Fitting an antibody to a Streptomyces acyl carrier protein

This site poses a problem of mixed chemistry. On a small, acidic acyl carrier protein from Streptomyces, greasy side chains from helices and a neighboring loop lie next to charged ones. A binder has to cover nonpolar surface while leaving each charged group either a partner or access to water.

The target sequence is: MTSPLYEPVKDCLTRHFNLDAGQIHPESTLEGLGLDSLALVEFSCVLQDEVGLAPLAGTDTPADIGTMTLTQFVTALEELQHRTATPEAETPAPTTQAPS

The starting antibody Fv, with heavy and light variable domains, is: VH: EVQLVESGGGLVQPGGSLRLSCATSGFSNDYLWASWVRQAPGKGLVWIGEVNLLFGVTNYTPSLKDQFTISRDNAKNTLYLQMNSLRAEDTAVYYCTRTGFYPEYGLAASFEYWGQGTLVTVSS VL: DIQMTQSPSSLSASVGDRVTITCRASQDISGYLNWYQQKPGKAPKLLIYYASNLQSGVPSRFSGSGSGTDFTFTISSLQPEDIATYYCQQDYSLPLTFGQGTKLEIK

All structures and changes in binding described here come from computer prediction, with no laboratory measurement. Numbering runs sequentially along each chain and follows no antibody scheme. Binder residues are marked heavy or light, and the rest belong to the target.

In the starting model, heavy Leu54 and Phe55 in CDR-H2 lie against nonpolar target residues. Heavy Trp33 hydrogen-bonds to the target's Glu79, heavy Glu50 pairs with its Arg83, and heavy framework residues Arg72 and Asn74 reach its Asp60. Each step is compared with the baseline, the best design up to that point.

1. Heavy Leu54 to Met and heavy Phe55 to Asn, both in CDR-H2, make predicted affinity far lower. Before the replacements, heavy Leu54 rests on the target's Leu56, Ile65, Met68 and Phe73, while heavy Phe55 covers Leu56, Phe73, Ala76, Leu77 and Leu80. Afterward the complex cannot be modelled reliably, so there are no new contacts to read. A small polar amide is probably a poor substitute for a ring on such a greasy surface, although the two replacements cannot be separated. The starting design remains the baseline.

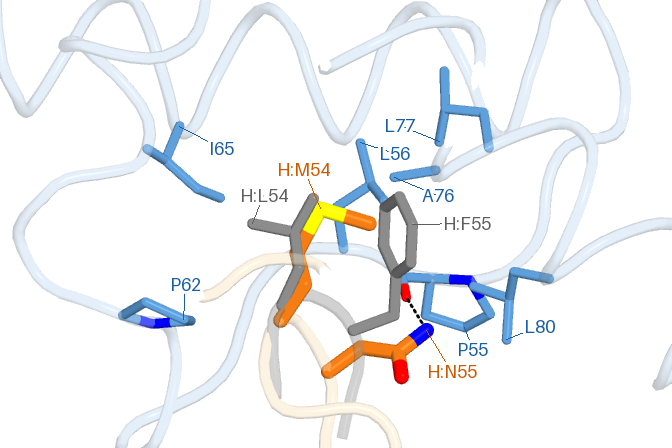
Heavy Leu54 to Met and Phe55 to Asn near target Leu56, Ile65, Ala76, Leu77 and Leu80, with old side chains gray, new ones orange and target residues blue. Here and below, any dashes link polar atoms that lie close in one sampled model; the text follows the consensus of the predictions, so the two can differ.

2. With heavy Gly106 to Asp in CDR-H3, predicted binding is improved. The glycine grazes the target's Glu79 and the aspartate only grazes His82, so direct contact explains little. However, the binder settles differently: heavy Leu32 now meets Ala76, heavy Phe101 meets Glu79, and heavy Leu107 meets Glu78. Replacing a flexible glycine may favor a loop shape that presents these neighbors to the helix. This design becomes the baseline.

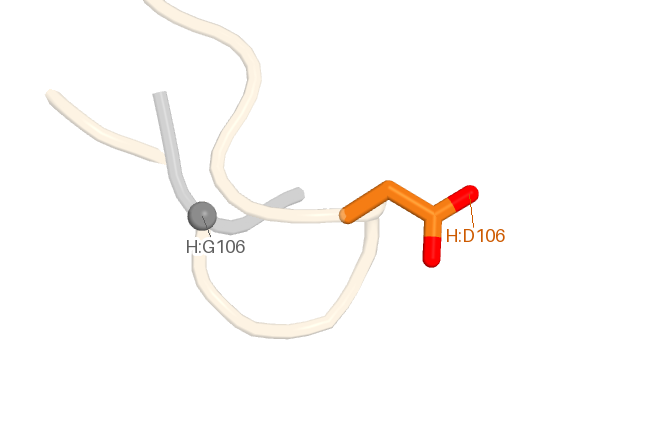
Heavy Gly106 to Asp, with the old binder laid onto the new pose and no target residue near enough to draw.

3. Heavy Asp106 to His, together with light Tyr92 to Asp in CDR-L3, comes out behind in the prediction. The histidine brushes the target's Glu79 instead of His82, and light position 92 gives up its faint contact with Pro87. As the pose moves, heavy Phe101 leaves Glu79 and heavy Leu107 leaves His82. Those indirect losses may matter most, but either replacement could cause them. Neither is kept.

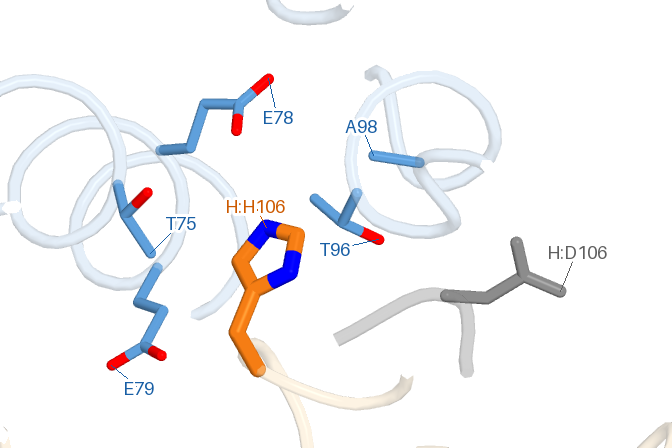
Heavy Asp106 to His near target Thr75, Glu78 and Glu79, with the old binder laid onto the new pose.

4. Heavy Asp106 to Asn and heavy Leu107 to Ser are together predicted to weaken binding. The asparagine finds Thr96 in the target's tail, but the serine has no lasting contact where leucine covered Glu78 and His82. In the altered pose, heavy Ala108 gains a backbone hydrogen bond to Arg83, while heavy Leu32 and Phe101 lose Ala76 and Glu79, respectively. Serine is plausibly too small to replace leucine's packing. The baseline stands.

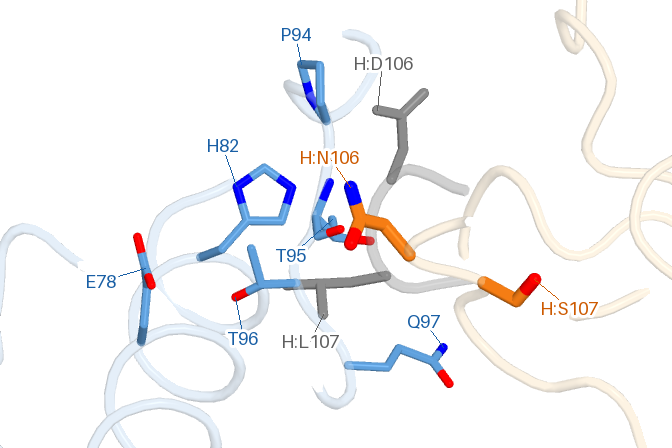
Heavy Asp106 to Asn and Leu107 to Ser, shown with target Glu78, His82 and Thr96.

5. Light Leu96 to Glu, in CDR-L3, lowers predicted affinity. The leucine only skims the target's Arg83, whereas the glutamate forms a salt bridge with it, and the pose changes. A new ion pair need not be a net gain, because charges must shed water to meet. Arg83 also has a partner from the outset in heavy Glu50, so another acid may add little for that cost. Leucine stays.

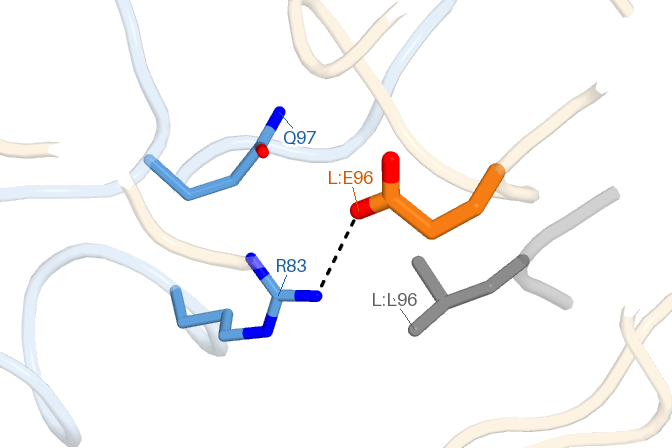
Light Leu96 to Glu, shown with target Arg83 and Gln97.

6. After heavy Asn29 to Ser in CDR-H1 and heavy Gly100 to Arg in CDR-H3, predicted binding is essentially unchanged. The serine keeps asparagine's contact with the target's Met68 and adds a hydrogen bond to Gln72, while heavy Phe27 gains contact with Pro62, Asp64 and Met68. Heavy position 100 has no persistent target contact with either side chain. The contacts do not explain why these additions bring no benefit, and the baseline is retained.

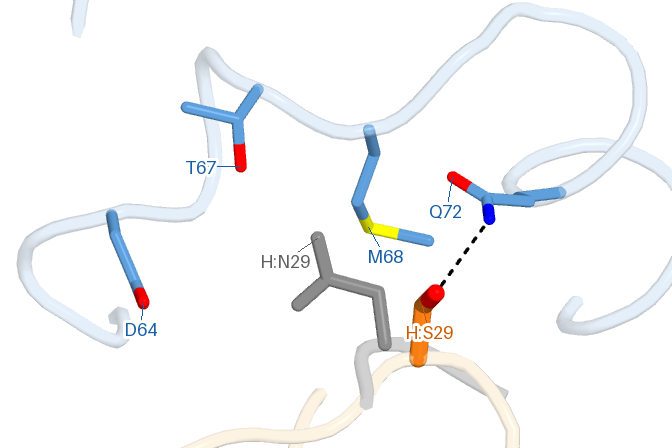
Heavy Asn29 to Ser beside target Asp64, Thr67, Met68 and Gln72.

7. Combining heavy Leu32 to Val in CDR-H1 with light Asp91 to Glu in CDR-L3 leaves the design far behind in the prediction. The shorter valine scarcely reaches the target's Ala76, against which leucine packs, and the glutamate loses aspartate's light touch on Arg83. The binder shifts, and heavy Phe101 and Leu107 come off Glu78, Glu79 and His82, although heavy Ala108 gains a backbone hydrogen bond to Arg83. Each replacement changes a side chain by just one carbon, yet together they appear to unseat CDR-H3. Both are dropped.

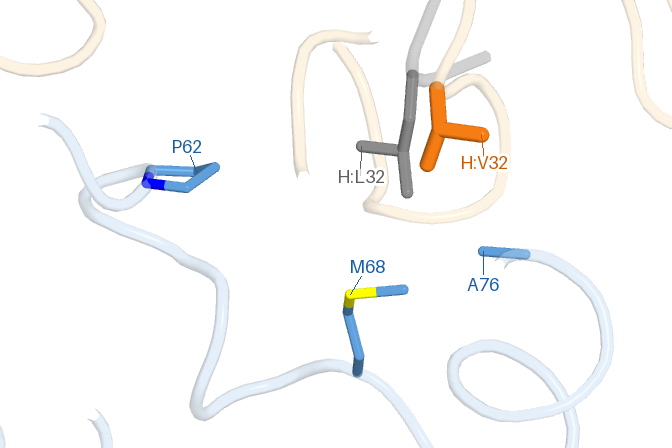
Heavy Leu32 to Val, shown with target Pro62, Met68 and Ala76.

8. Predicted binding is reduced by heavy Phe101 to Asn with heavy Leu107 to Asn, both in CDR-H3. Heavy position 101 loses its hold on the target's Glu79, and heavy position 107 trades Glu78 and His82 for Glu79. The pose adjusts, bringing heavy Phe27 onto Pro62 and Met68 and heavy Asn29 onto Gln72, evidently without making up the difference. Even charged residues have carbon-rich stems, which larger nonpolar side chains probably cover better than these amides do. The baseline holds.

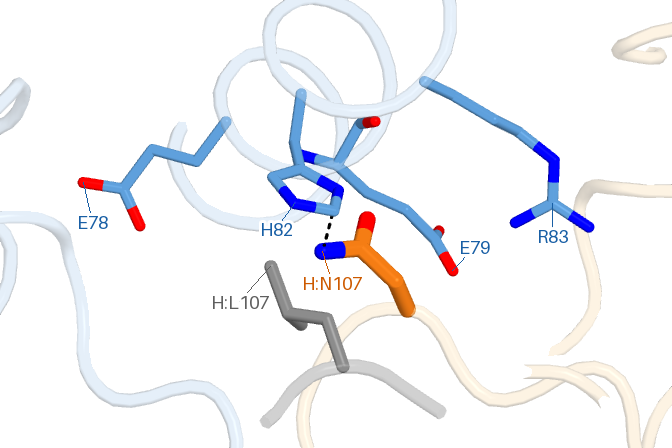
Heavy Leu107 to Asn near target Glu78, Glu79, His82 and Arg83.

9. Heavy Phe55 to Leu gives a much lower predicted affinity. The ring spans the target's Leu56, Ala76, Leu77 and Leu80, but leucine retains only Leu56. The binder repositions, with heavy Leu32 picking up Met68. This single replacement suggests that being hydrophobic is not enough here, and that the patch needs the ring's breadth and reach. That reading also fits step 1. Phenylalanine is kept.

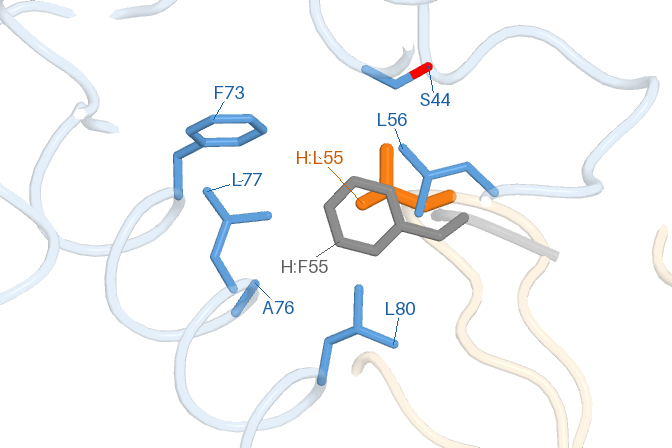
Heavy Phe55 to Leu among target Leu56, Phe73, Ala76, Leu77 and Leu80.

10. Heavy Asp106 to Asn paired with heavy Leu107 to His falls behind the baseline in the prediction. Both new side chains lie against the target's His82 in a shifted pose, and the histidine hydrogen-bonds to it, but leucine's contact with Glu78 is gone. A polar contact may be a poor exchange for broader nonpolar coverage. Because the same asparagine appears in step 4, losing the aspartate could also contribute to both results. Neither replacement goes forward.

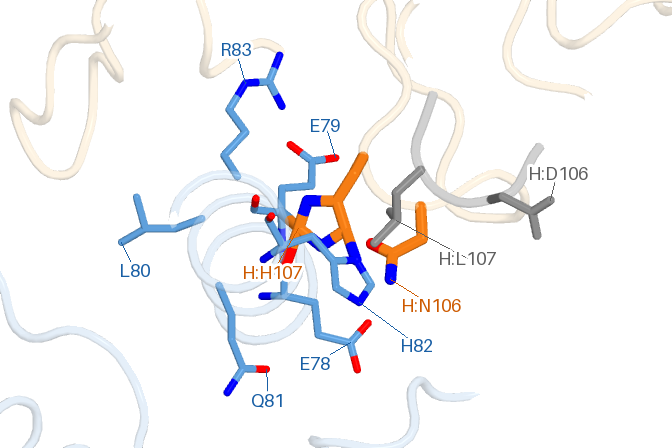
Heavy Leu107 to His and Asp106 to Asn, shown with target Glu78, Glu79, His82 and Arg83.

11. Light Leu94 to Asp and light Leu96 to Asp, in CDR-L3, reduce predicted binding. Each leucine only brushes the target's Arg83, and each aspartate forms a salt bridge with it. Meanwhile, heavy Phe101 loses Glu79 and heavy Leu107 loses Glu78. As in step 5, extra ion pairs fail to pay, perhaps because clustered acids repel one another and are costly to remove from water. Both leucines remain.

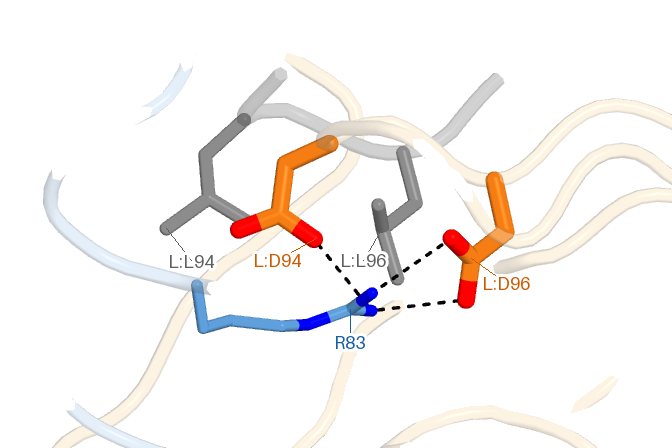
Light Leu94 to Asp and Leu96 to Asp around target Arg83.

12. Light Tyr32 to Phe, in CDR-L1, is predicted to weaken binding. Removing the hydroxyl ends a marginal contact with the target's His82. The pose also moves, separating heavy Phe101 from Glu79 and heavy Leu107 from Glu78. The tyrosine may help position CDR-H3, though the contacts do not show how. It stays in the baseline.

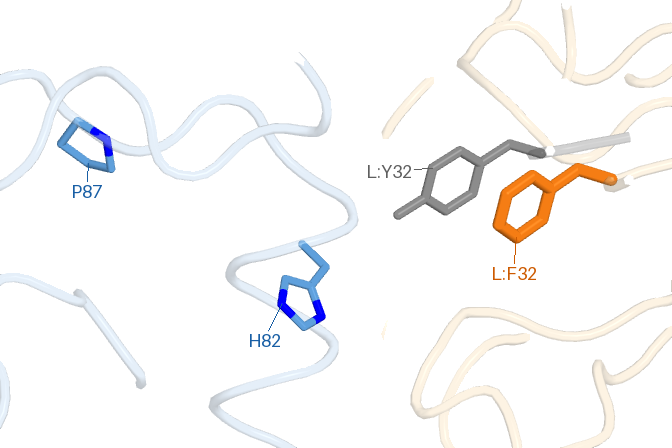
Light Tyr32 to Phe, shown with target His82 and Pro87.

13. With heavy Phe101 to Asn alone, predicted affinity is lower. The asparagine makes no stable contact where the ring lay on the target's Glu79. In the new pose, heavy Leu107 leaves Glu78 and His82, heavy Leu32 moves from Ala76 to Met68, and heavy Asp106 approaches the like-charged Glu79. Heavy Ala108 gains a backbone hydrogen bond to Arg83. The ring seems to support the loop's placement, and its loss could account for step 8 without any effect from heavy position 107. The replacement is discarded.

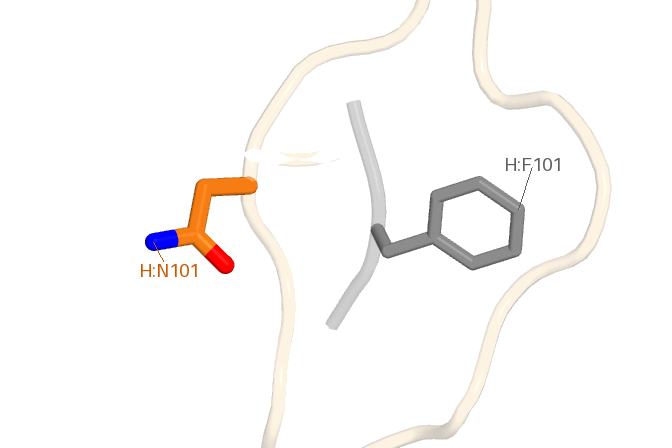
Heavy Phe101 to Asn, with the old binder laid onto the new pose and no target residue within drawing range.

14. Heavy Leu54 to Val with heavy Leu107 to Arg comes out behind in the prediction. In the baseline, heavy Leu54 contacts the target's Pro62, Ile65, Met68 and Phe73, whereas valine reaches only Met68 and Ala76. The arginine merely grazes Glu79 and His82, forming no salt bridge despite the nearby acids. The shifted binder also loses the backbone hydrogen bond from heavy Asn74 to Asp60 and the contact of heavy Phe101 with Glu79. Poorer packing at either position could be responsible, and the baseline is unchanged.

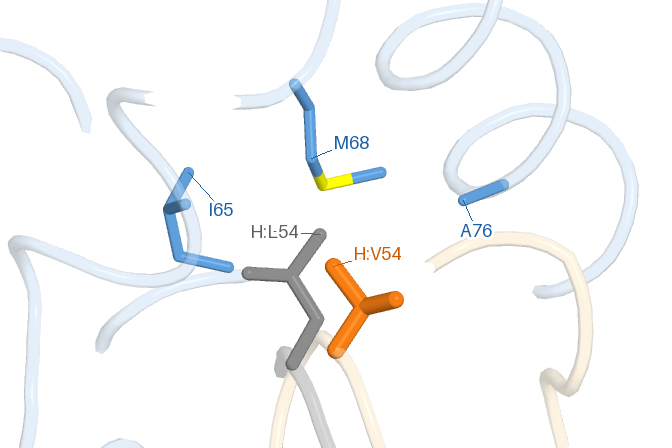
Heavy Leu54 to Val near target Ile65, Met68 and Ala76, with the old binder laid onto the new pose.

15. Heavy Asn29 to Leu and heavy Leu107 to Phe are together predicted to strengthen binding. The new leucine extends contact from the target's Met68 to Pro62 and Asp64. The phenylalanine keeps Glu78 and His82, adds Glu79, and makes a backbone hydrogen bond to His82. Heavy Asn74 gains a hydrogen bond to Asp60, while heavy Leu54 lets go of Pro62. Wider nonpolar coverage at both ends of the site is a likely explanation, though neither replacement can be credited alone. Both enter the baseline.

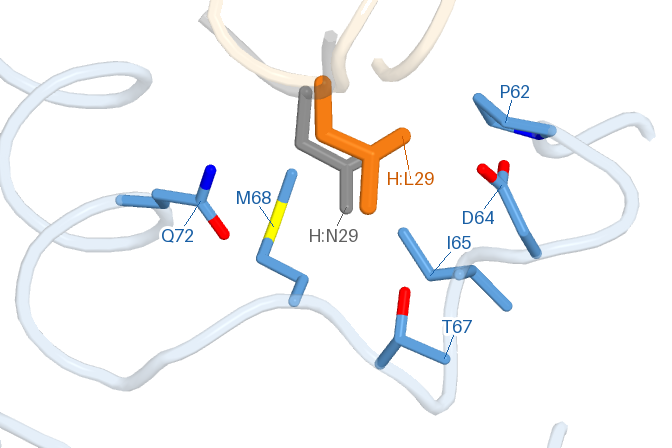
Heavy Asn29 to Leu beside target Pro62, Asp64, Met68 and Gln72.

16. Heavy Val57 to Ile, in CDR-H2, leaves predicted affinity about the same. Both side chains rest on the target's Leu80, and the additional carbon finds no new partner. Extra bulk apparently offers little when it covers nothing further. Valine is retained.

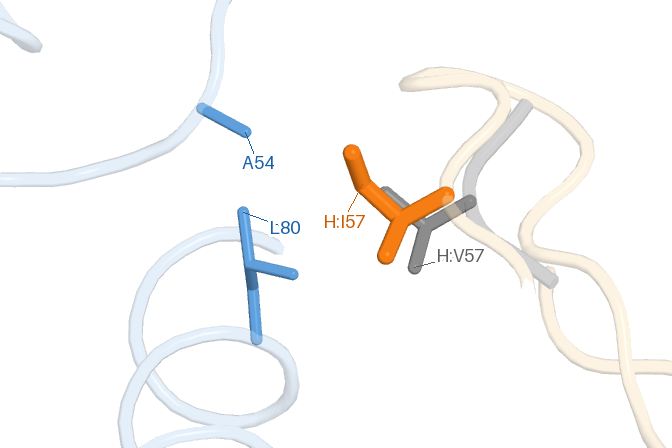
Heavy Val57 to Ile, shown with target Ala54 and Leu80.

The best design overall is the one from step 15, carrying heavy Asn29 to Leu, Gly106 to Asp and Leu107 to Phe. It comes out far ahead of the start in the prediction, and its interface is modelled with confidence.

The final sequence is: VH: EVQLVESGGGLVQPGGSLRLSCATSGFSLDYLWASWVRQAPGKGLVWIGEVNLLFGVTNYTPSLKDQFTISRDNAKNTLYLQMNSLRAEDTAVYYCTRTGFYPEYDFAASFEYWGQGTLVTVSS VL: DIQMTQSPSSLSASVGDRVTITCRASQDISGYLNWYQQKPGKAPKLLIYYASNLQSGVPSRFSGSGSGTDFTFTISSLQPEDIATYYCQQDYSLPLTFGQGTKLEIK

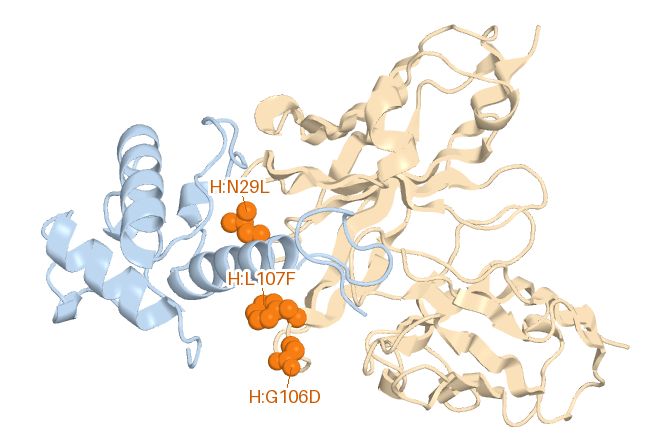
The whole final complex, with the target pale blue, the binder pale orange and the side chains that differ from the start as orange spheres.

For this target, the predictions favor well-fitted nonpolar packing. The patch formed by its Leu56, Ala76, Leu77 and Leu80 calls for a broad aromatic ring at heavy position 55. Leucines at heavy positions 29, 32 and 54 cover the adjoining surface, including Pro62, Ile65, Met68, Phe73 and Ala76, though their individual contributions are not isolated. Along the target's Glu78, Glu79 and His82, the favored arrangement has phenylalanines at heavy positions 101 and 107, with heavy Asp106 and light Tyr32 apparently helping to seat the loop.

The favored polar contacts are heavy Asp30 with the target's Gln72, heavy Trp33 with Glu79, heavy Arg72 and Asn74 with Asp60, and heavy Glu50 and light Asp91 with Arg83. The predictions argue against crowding more acids around Arg83, shortening the packing side chains, or exchanging them for polar ones, even when doing so creates a new salt bridge or hydrogen bond.